Interviewer: The target is a PilN family protein from Salmonella, or possibly one domain of it: MKLLLTAENGRTTALAANIPQLQQRQRQQQARLQRQAQRELTQAWQSILTDLANLLPEQAWLTSLNYQQETLELEGLARTFDALLTLETSLRHYVSFPLNRTGATRQDAQGRWQFHYQLTRSAARERAL

The starting binder is: NLSISIEFEEKPDGSMEAIVTFNFGDGKTIILKITTKKPGSPSKMSKIFLMAAAWFFQDFDDYIDDPDDDDTTETPPVAEEFAEKFEKKFKKAL

Modelled complex:
């Protein structure tokens, strides 16, 4: 009887001691996963900006760039409609983020084509969950 | 909470001026004016600018990966350091 109670108490004490360690381990793992997800998000934007620099046609340029967390907004001009079409086609082909046109495509007084695009990251991220 | 806004203007002589605004989450704002002395194509300027912005995210990723400087709202000397590094890189690419 006494030996049996000692063995049960030892087993119970070991189980009780492990519950807080398991909870701490889960919190640490969740924090690690959150940091990894943030790093991946930042690296994705670095890649997008680099790709955008490489795919910009000679007759198109930016007038405004606005980055907020998961949204990149681009505004610019193209000297020809062909350059605008090339840019939009390249963006839709090479960028894995949803592309939206957020403003009117208009010619200015000098015949240059104005464009407005938005790239949004969060939709692709949420599907992975 | 970090945002970057960039506007440039093509001047009549063909030179470019970039106005870069960094907004940090505590309401602090840093504004840089960068003027190229030798005009290139506007497209080349955009490419240089995009590469400089990509470099900014590389540096900021290193900063974000340090999770324990959040015990208060930090007023960052780091923000001004990033803005100075950005200006240097942009001017060097010219």
């Amino acid at each position: 009887m006494k030996l049996l109670l000692t063995a049960e108490n030892g087993r119970t004490t070991a189980l009780a001691a492990n519950i807080p360690q398991l909870q701490q381990r889960q919190r640490q793992q969740q924090a690690r996963l959150q940091r990894q997800a943030q790093r991946e998000l930042t690296q994705a934007w670095q890649s997008i900006l680099t790709d955008l620099a490489n795919l910009l046609p000679e007759q198109a340029w930016l007038t405004s760039l606005n980055y907020q967390q998961e949204t990149l907004e681009l505004e610019g001009l193209a000297r020809t409609f062909d350059a605008l079409l090339t840019l939009e086609t390249s963006l839709r082909h090479y960028v894995s983020f949803p592309l939206n046109r957020t403003g009117a495509t208009r010619q200015d007084a000098q015949g240059r084509w104005q464009f407005h695009y938005q790239l949004t990251r969060s939709a692709a991220r949420e599907r992975a969950l | 909470n970090l945002s970057i806004s960039i506007e440039f203007e093509e001047k009549p002589d063909g030179s470019m001026e970039a106005i870069v605004t960094f907004n940090f989450g505590d309401g602090k704002t840093i504004i840089l004016k960068i003027t190229t002395k030798k005009p290139g194509s506007p497209s080349k300027m955009s490419k240089i600018f995009l590469m400089a912005a990509a470099w900014f995210f590389q540096d900021f990723d290193d900063y974000i990966d340090d999770p324990d400087d959040d015990d208060t709202t930090e007023t960052p000397p780091v923000a001004e350091e990033f803005a100075e590094k950005f200006e240097k890189k942009f001017k060097k690419a010219l």

Designer: Every structure and every effect on binding here is computed by a predictive model, not measured.

Interviewer: The first design changes the binder by Phe8Leu+Ser43Glu+Ser46His+Phe57Val. Phe8 pairs with the target's strand at Thr63, Ser43 and Ser46 hydrogen-bond to target backbone around Pro57 and Leu62, and Phe57 rests on the target's Gln46, Leu49 and Tyr67. Should this go into affinity maturation?

Designer: No, it is predicted to undermine binding. Glu43 forms a salt bridge with the target's Arg79, but Leu8 and Val57 only graze the surface, and the binder's strand slips out of register. The smaller hydrophobic side chains may anchor it less well, though no single substitution can be blamed.

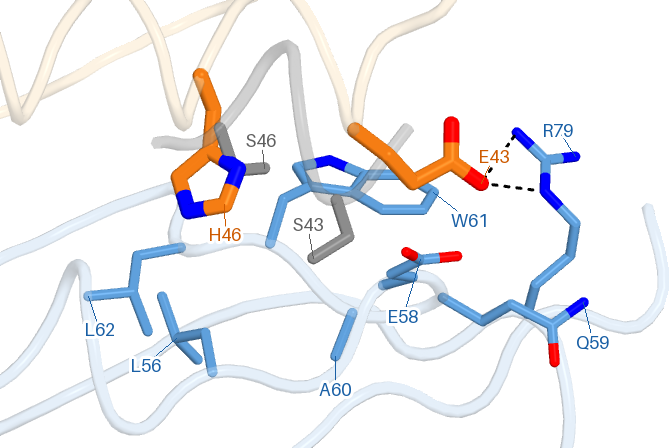
Ser43Glu and Ser46His near the target's Glu58, Trp61, Leu62 and Arg79, with old side chains gray, new ones orange and target residues blue. In every panel, a dashed line is a polar contact in that particular model; the text follows the consensus of the predictions, so the two can differ.

Interviewer: Asp26Asn alters a binder loop residue with no steady target contact. Does it sacrifice binding strength?

Designer: No, predicted strength is preserved. Asn26 also stays clear of the target, so the charge probably matters little. The template remains the starting design.

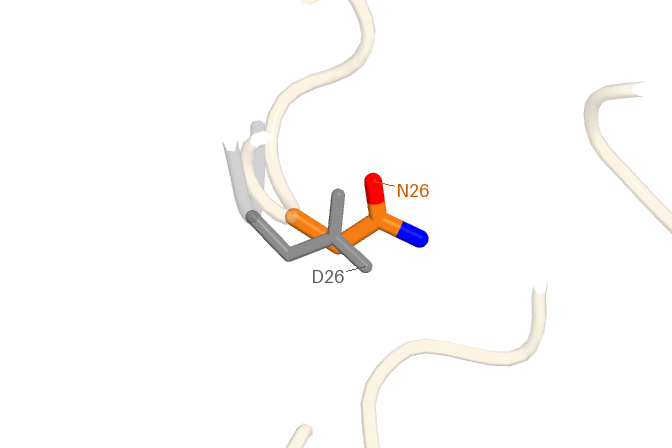
Asp26Asn, with the old binder overlaid on the new pose and no target residue close enough to draw.

Interviewer: Take Ser46His alone. This serine in the binder's helix sits against the target's Trp61 and Leu62 and hydrogen-bonds to the Leu62 backbone. Does the substitution weaken the interaction?

Designer: Yes, in the model it does, and no reliable binding arrangement emerges. Serine probably suits this spot because it is small and can bond to exposed backbone, whereas a ring is hard to accommodate.

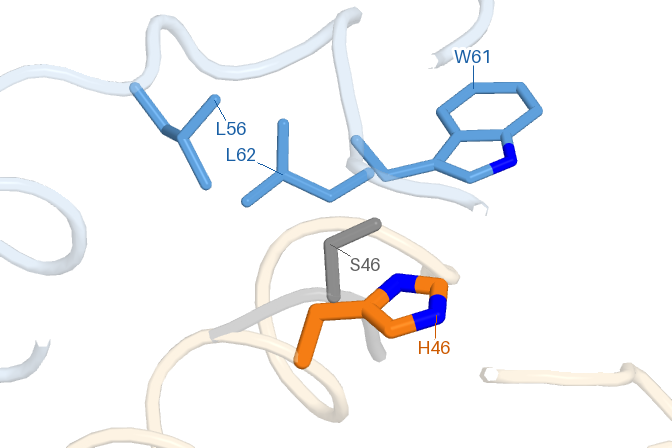
Ser46His beside the target's Leu56, Trp61 and Leu62.

Interviewer: Glu10Gln is on the binder's first strand, where the glutamate makes no lasting target contact. Stronger or weaker?

Designer: Neither; predicted binding is about equal. Gln10 finds no partner either, which suggests the charge is dispensable. The template stays.

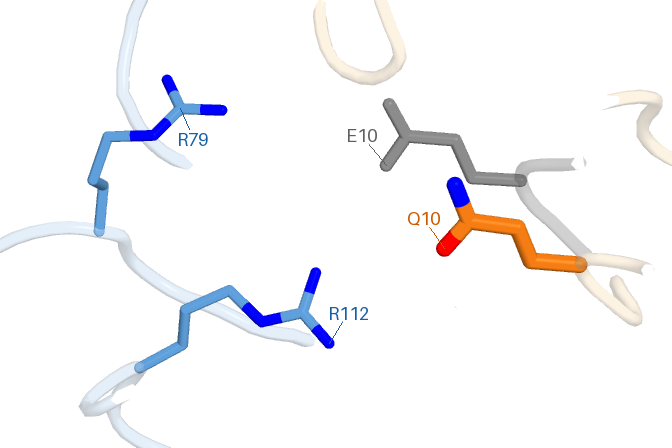
Glu10Gln with the target's Arg79 and Arg112.

Interviewer: Next is Ile4Thr+Ser41His+Leu50Phe+Pro67Ile. Ile4 pairs with the backbone of the target's Tyr67, and Ser41 brushes its Glu58. Leu50 nestles against the target's Leu52, Ala53 and Leu62, while Pro67 touches its Arg35. Is this worth carrying forward?

Designer: No, it is expected to hurt binding, and the model cannot place the binder with confidence. Phenylalanine may overfill the hydrophobic space that leucine occupies, but the other substitutions could contribute.

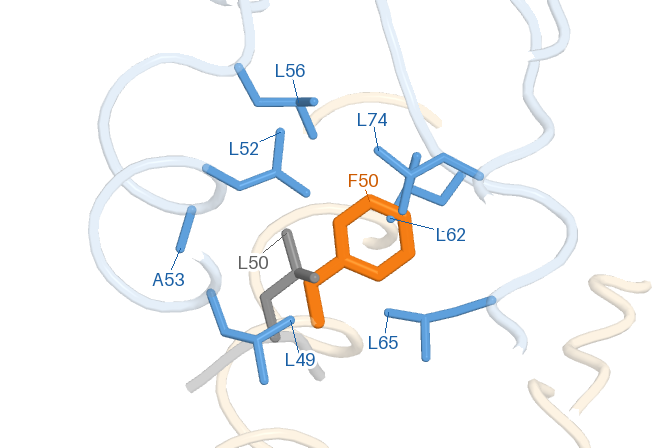
Leu50Phe, overlaid on the earlier pose, among the target's Leu49, Leu52, Ala53 and Leu62.

Interviewer: Consider Leu2Thr+Phe8Gln+Ser43Arg+Ser46Val. Leu2 skims the target near Gln68, Phe8 lies on its Leu62 and Thr63, and the serines bond to its backbone. Does this cost binding strength?

Designer: Yes, predicted strength drops, with no dependable pose. Valine cannot make the hydrogen bond of Ser46, and glutamine replaces a hydrophobic ring with a polar group. Either could matter.

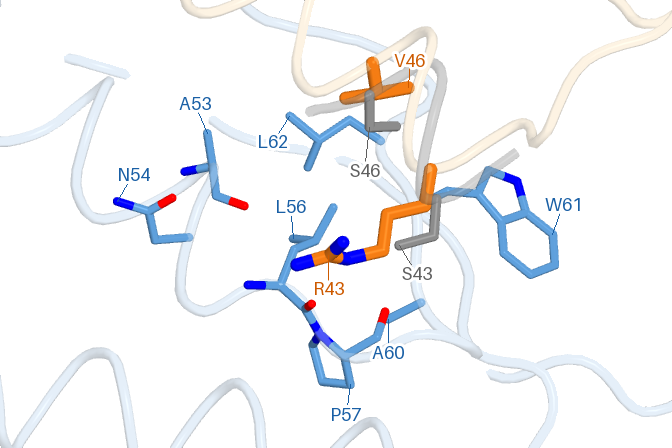
Ser43Arg and Ser46Val, overlaid on the earlier pose, near the target's Pro57, Ala60, Trp61 and Leu62.

Interviewer: Ile4Met changes the binder strand residue that pairs with the target's Tyr67. Does it weaken the interaction?

Designer: No, the modelled interaction tightens, and this becomes the template. Met4 keeps the backbone bond, while the binder's Ile64 replaces its Pro67 against the target's Arg35. A flexible, unbranched side chain may settle more easily here, but the contacts don't really explain the gain.

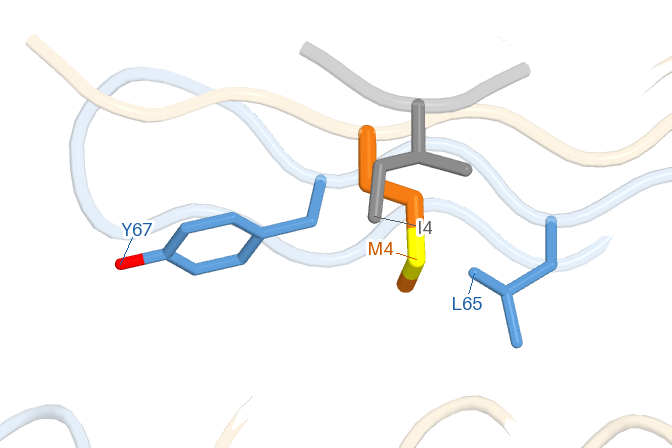
Ile4Met beside the target's Leu65 and Tyr67.

Interviewer: Now Met4Tyr+Pro42Phe+Ala53Trp+Ala54Met. Met4 pairs with the target's Tyr67, and Pro42 rests on its Trp61. The binder's Ala53 just reaches the target's Leu49, and Ala54 meets its Gln46. Stronger or weaker?

Designer: Much weaker, by prediction, and without a convincing pose. Every replacement is bulkier, so together they probably keep the binder from seating. Met4 stays.

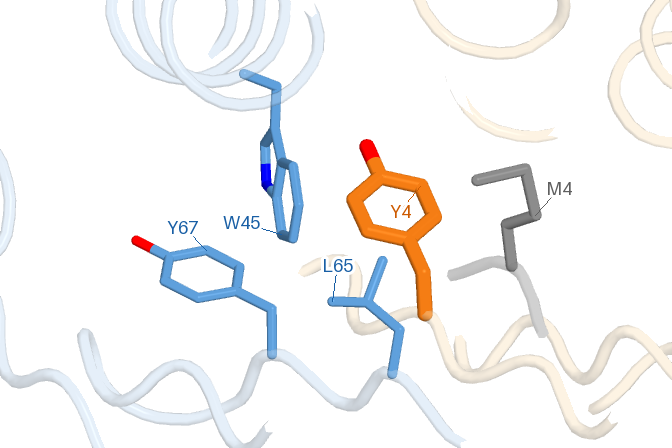
Met4Tyr near the target's Trp45, Leu65 and Tyr67.

Interviewer: Met4Lys+Glu7Asn+Pro42Ile+Ser46Pro also involves Met4 and Pro42, along with Glu7, which lightly touches the target's Thr63 and Ser64, and Ser46, bonded to its Leu62. Should it go into maturation?

Designer: No, it seems to undermine predicted binding severely, leaving the pose uncertain. Proline removes the serine hydroxyl and can distort a helix, while lysine brings charge near aromatic target residues. Their separate effects are unknown.

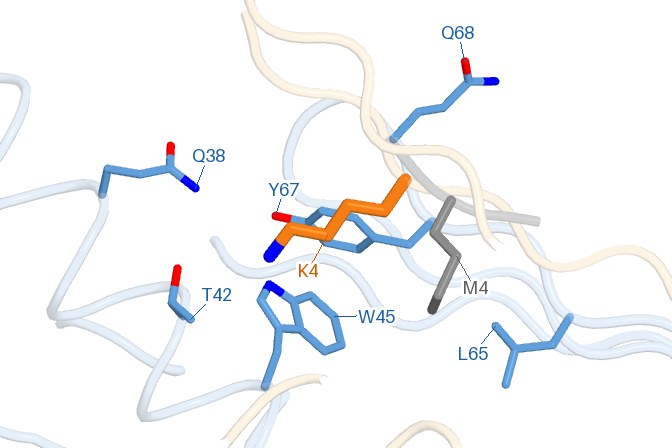
Met4Lys, overlaid on the earlier pose, near the target's Trp45, Leu65 and Tyr67.

Interviewer: In Ser5Ala+Phe8Asn+Ile64Gln+Asp65Val, the original Ser5 and Phe8 lie against the target's Asn66 and Thr63. In a binder loop, Ile64 touches the target's Arg35 and Arg39, and Asp65 forms a salt bridge with Arg39. Is strength sacrificed?

Designer: Yes, according to the prediction. Asn8 keeps the strand pairing and adds a hydrogen bond to the target's Leu62 backbone, but the other new residues make only glancing contact. Losing the salt bridge and packing may outweigh that bond.

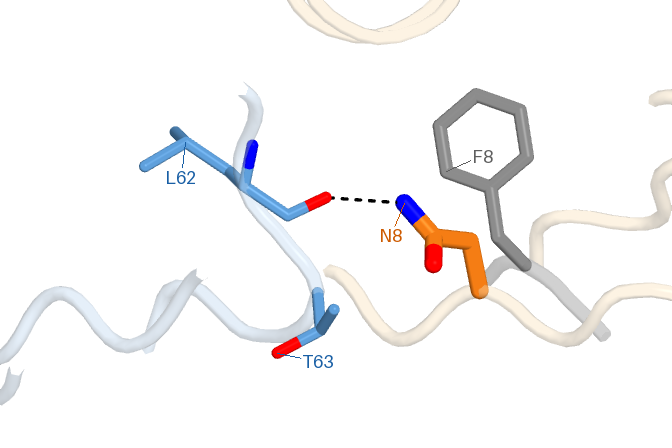
Phe8Asn beside the target's Leu62 and Thr63.

Interviewer: What about Ser5Ala+Met51Phe+Ala53Ser+Phe57Tyr? Ser5 touches the target's Asn66, Met51 its Thr50 and Ala53, and the binder's Ala53 brushes its Leu49. Phe57 spans the target's Thr42, Trp45, Gln46, Leu49 and Tyr67. Does the interaction weaken?

Designer: Yes, it weakens in the model. Phe51 and Ser53 keep similar contacts, but Ala5 withdraws from the target's Asn66, and Tyr57 loses its Trp45 and Gln46. Added hydroxyls may suit this largely hydrophobic patch poorly, though neither is tested alone.

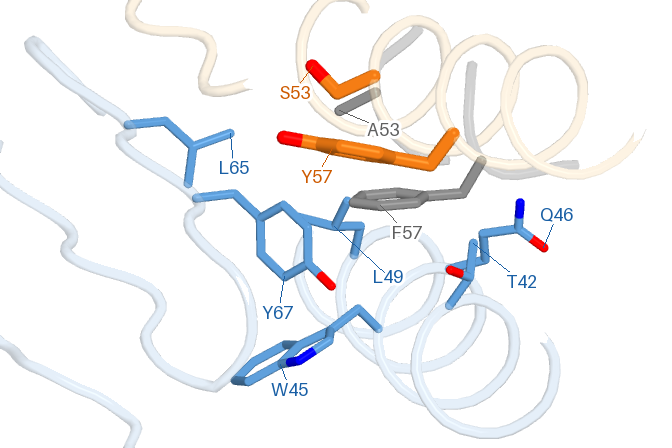
Phe57Tyr and Ala53Ser near the target's Trp45, Gln46, Leu49 and Tyr67.

Interviewer: Asp61Glu lengthens a binder helix residue that hydrogen-bonds to the target's Gln43. Stronger or weaker?

Designer: Neither; the predictions are about level. The pose shifts and Glu61 lies against the target's Arg39 instead, so the Gln43 bond appears replaceable. The template keeps Asp61.

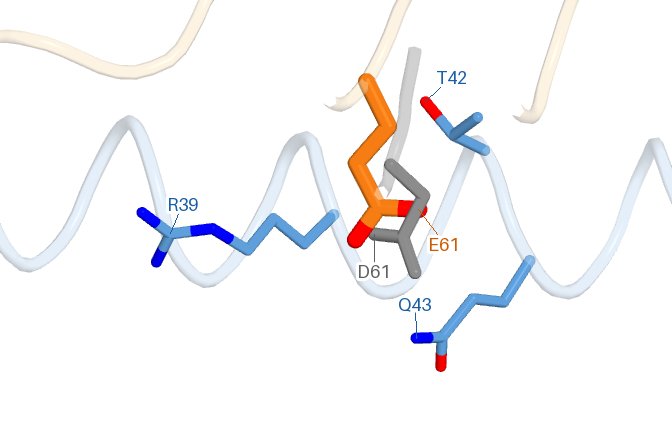
Asp61Glu near the target's Arg39, Thr42 and Gln43.

Interviewer: Glu7Asp shortens a binder strand residue that only grazes the target's Thr63 and Ser64. Should it go into maturation?

Designer: It's optional, since predicted binding seems unaffected. Asp7 hydrogen-bonds to the target's Ser64, but an exposed bond may gain little over bonding with water. Glu7 stays.

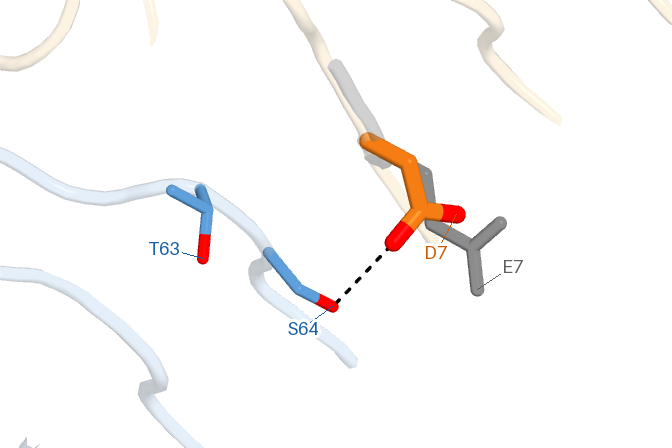
Glu7Asp beside the target's Thr63 and Ser64.

Interviewer: Then comes Ile6His+Leu50Met+Ala53Ser+Phe57Ile. Ile6 pairs with the target's Leu65, while the binder's Leu50, Ala53 and Phe57 face the patch around the target's Leu49. Does this sacrifice strength?

Designer: Yes, the predicted loss is large. His6 bonds to the target's Leu62 instead, and the backbone pairing at binder positions 4 and 8 also disappears. Met50 touches more of the target, but Ile57 loses its Gln46, Leu49 and Tyr67. The disrupted pairing and missing ring are plausible causes.

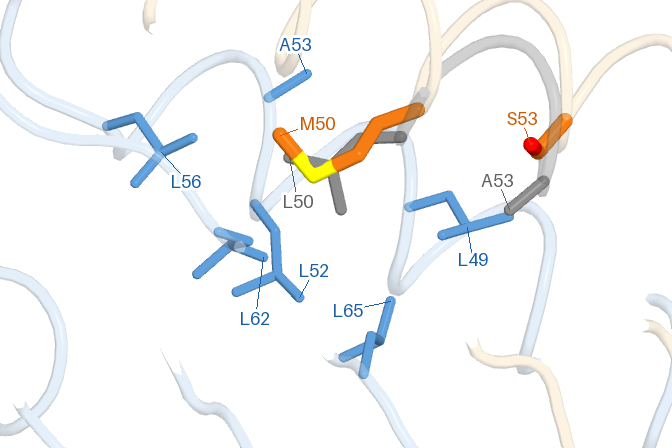
Leu50Met and Ala53Ser among the target's Leu49, Leu52, Leu62 and Leu65.

Interviewer: In Asn1Ser+Asp26Asn+Met51Arg+Ala54Val, the original Asn1 and Asp26 have no steady target contact. Met51 lies on the target's Thr50 and Ala53, and Ala54 on its Gln46. Is the interaction weakened?

Designer: No, it is predicted to tighten, and this is the new template. Val54 reaches the target's Leu49 as well as Gln46, and the binder's Ala53 and Phe56 now meet the target's Leu65 and Tyr67. Ser1, Asn26 and Arg51 make no steady contact, and Ser43 loses its backbone bonds. Valine may fill a small hydrophobic gap, but no design isolates it.

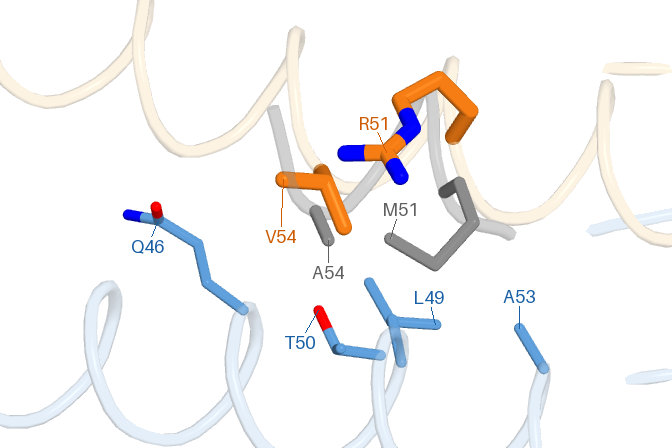
Ala54Val and Met51Arg near the target's Gln46, Leu49, Thr50 and Ala53.

Interviewer: Take Leu50Met alone. The binder's leucine sits among the target's Leu49, Leu52, Ala53 and Leu62. Stronger or weaker?

Designer: Far weaker in the prediction. Met50 touches the same residues, yet the pose shifts, and the binder's Ala53 loses the target's Leu49 and Leu65. Leucine's branched shape probably seats the helix in a way that hydrophobicity alone cannot. Leu50 stays.

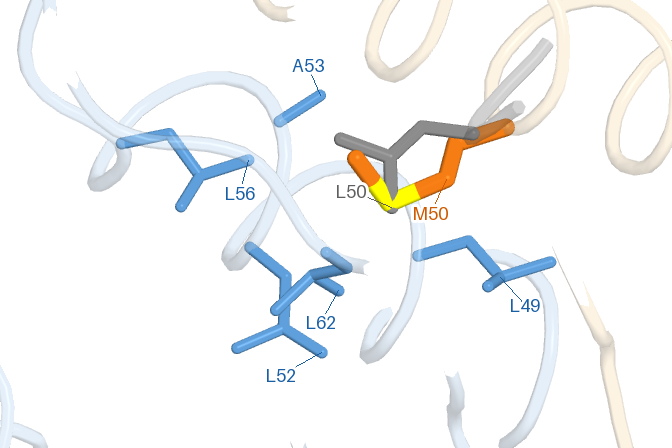
Leu50Met among the target's Leu49, Leu52, Ala53 and Leu62.

Interviewer: Ser43Tyr replaces a binder residue that now only brushes the target's Glu58 and Trp61. Does it belong in maturation?

Designer: It's optional; computed binding hardly changes. Tyr43 lies along the target's Leu56, Pro57 and Glu58, but extra contact at this rim apparently adds little. The template keeps Ser43.

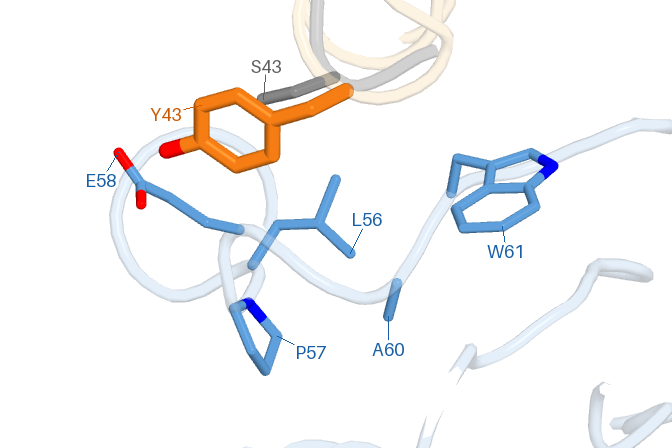
Ser43Tyr beside the target's Leu56, Pro57 and Glu58.

Interviewer: Ser46Ile changes the serine that touches the target's Trp61 and bonds to its Leu62 backbone. Does that cost strength?

Designer: Yes, a great deal, the model predicts. Ile46 still touches those residues but cannot make the hydrogen bond. The binder's Leu50 loses the target's Leu62, and its Ala53 loses Leu49 and Leu65, suggesting that the added bulk pries the helix away. Ser46 stays.

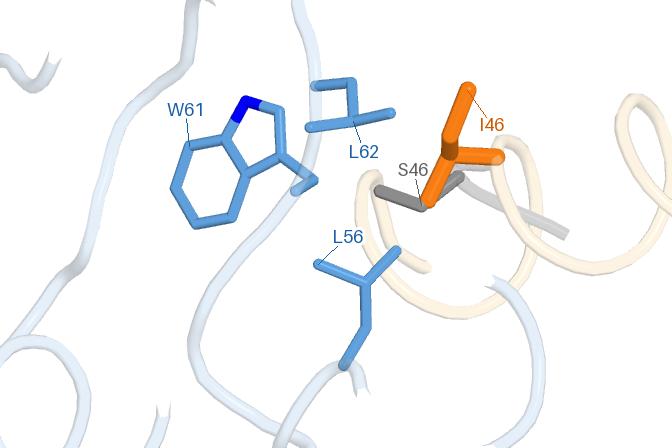
Ser46Ile against the target's Leu56, Trp61 and Leu62.

Interviewer: Consider Pro42Leu+Phe49Thr+Phe56Lys+Asp61His. Pro42 rests on the target's Trp61, Phe49 covers its Leu62 through Ser64, Phe56 meets its Tyr67, and Asp61 bonds to its Thr42. Does the interaction weaken?

Designer: Yes, the modelled interaction is weaker. Leu42 and His61 keep those partners, but Thr49 and Lys56 fall out of contact, and the binder's Phe57 loses the target's Tyr67. Removing the aromatic rings is the likeliest cause, though it is not isolated.

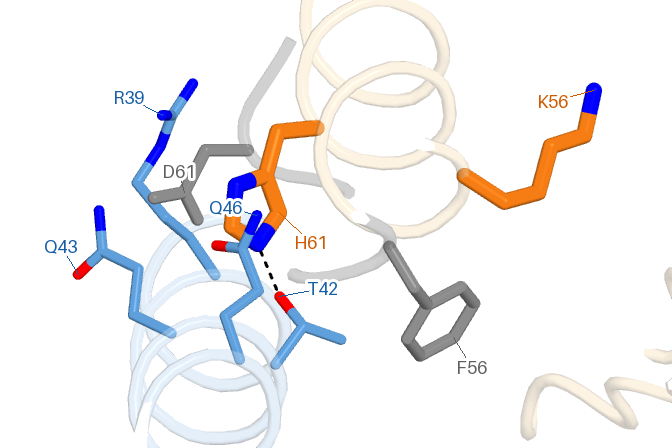
Asp61His and Phe56Lys, with the old binder overlaid on the new pose, near the target's Arg39, Thr42, Gln43 and Gln46.

Interviewer: Which design comes out best overall?

Designer: The one carrying Asn1Ser+Ile4Met+Asp26Asn+Met51Arg+Ala54Val, which is predicted to bind far better than the start, with a confidently modelled interface. Its sequence is: SLSMSIEFEEKPDGSMEAIVTFNFGNGKTIILKITTKKPGSPSKMSKIFLRAAVWFFQDFDDYIDDPDDDDTTETPPVAEEFAEKFEKKFKKAL

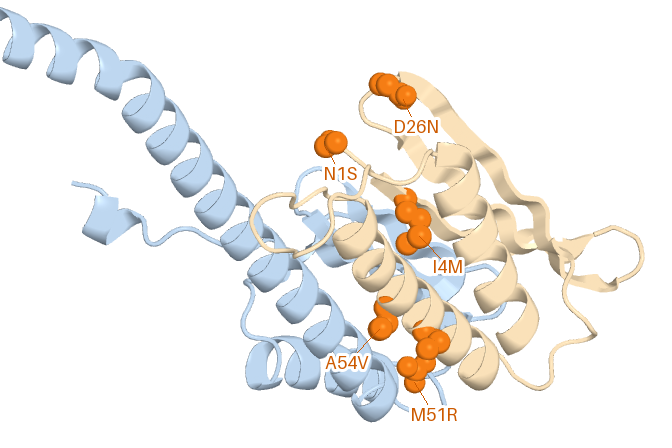
The final complex, with the target pale blue, the binder pale orange and side chains that differ from the start as orange spheres.

Interviewer: What does this target want from a binder?

Designer: The predictions favor a strand and a helix working together. The binder's positions 4, 6 and 8 pair backbone to backbone with the target's Tyr67, Leu65 and Thr63, and methionine is preferred to isoleucine at 4.

On the binder's helix, the clearest preferences are a small hydrogen-bonding serine at 46, against the target's Trp61 and Leu62, and leucine at 50, in the hydrophobic patch between the target's helix and strand. Evidence from combined substitutions also favors alanine at 53 and valine at 54 near the target's Leu49, with phenylalanines at 49, 56 and 57 covering the neighboring surface. Binder positions 7, 10, 26, 43 and 61 tolerate the single substitutions tried.

The predictions argue against bulk at 46, reshaping the side chain at 50, stripping away the aromatic rings, or disturbing the strand pairing for an extra contact at the rim.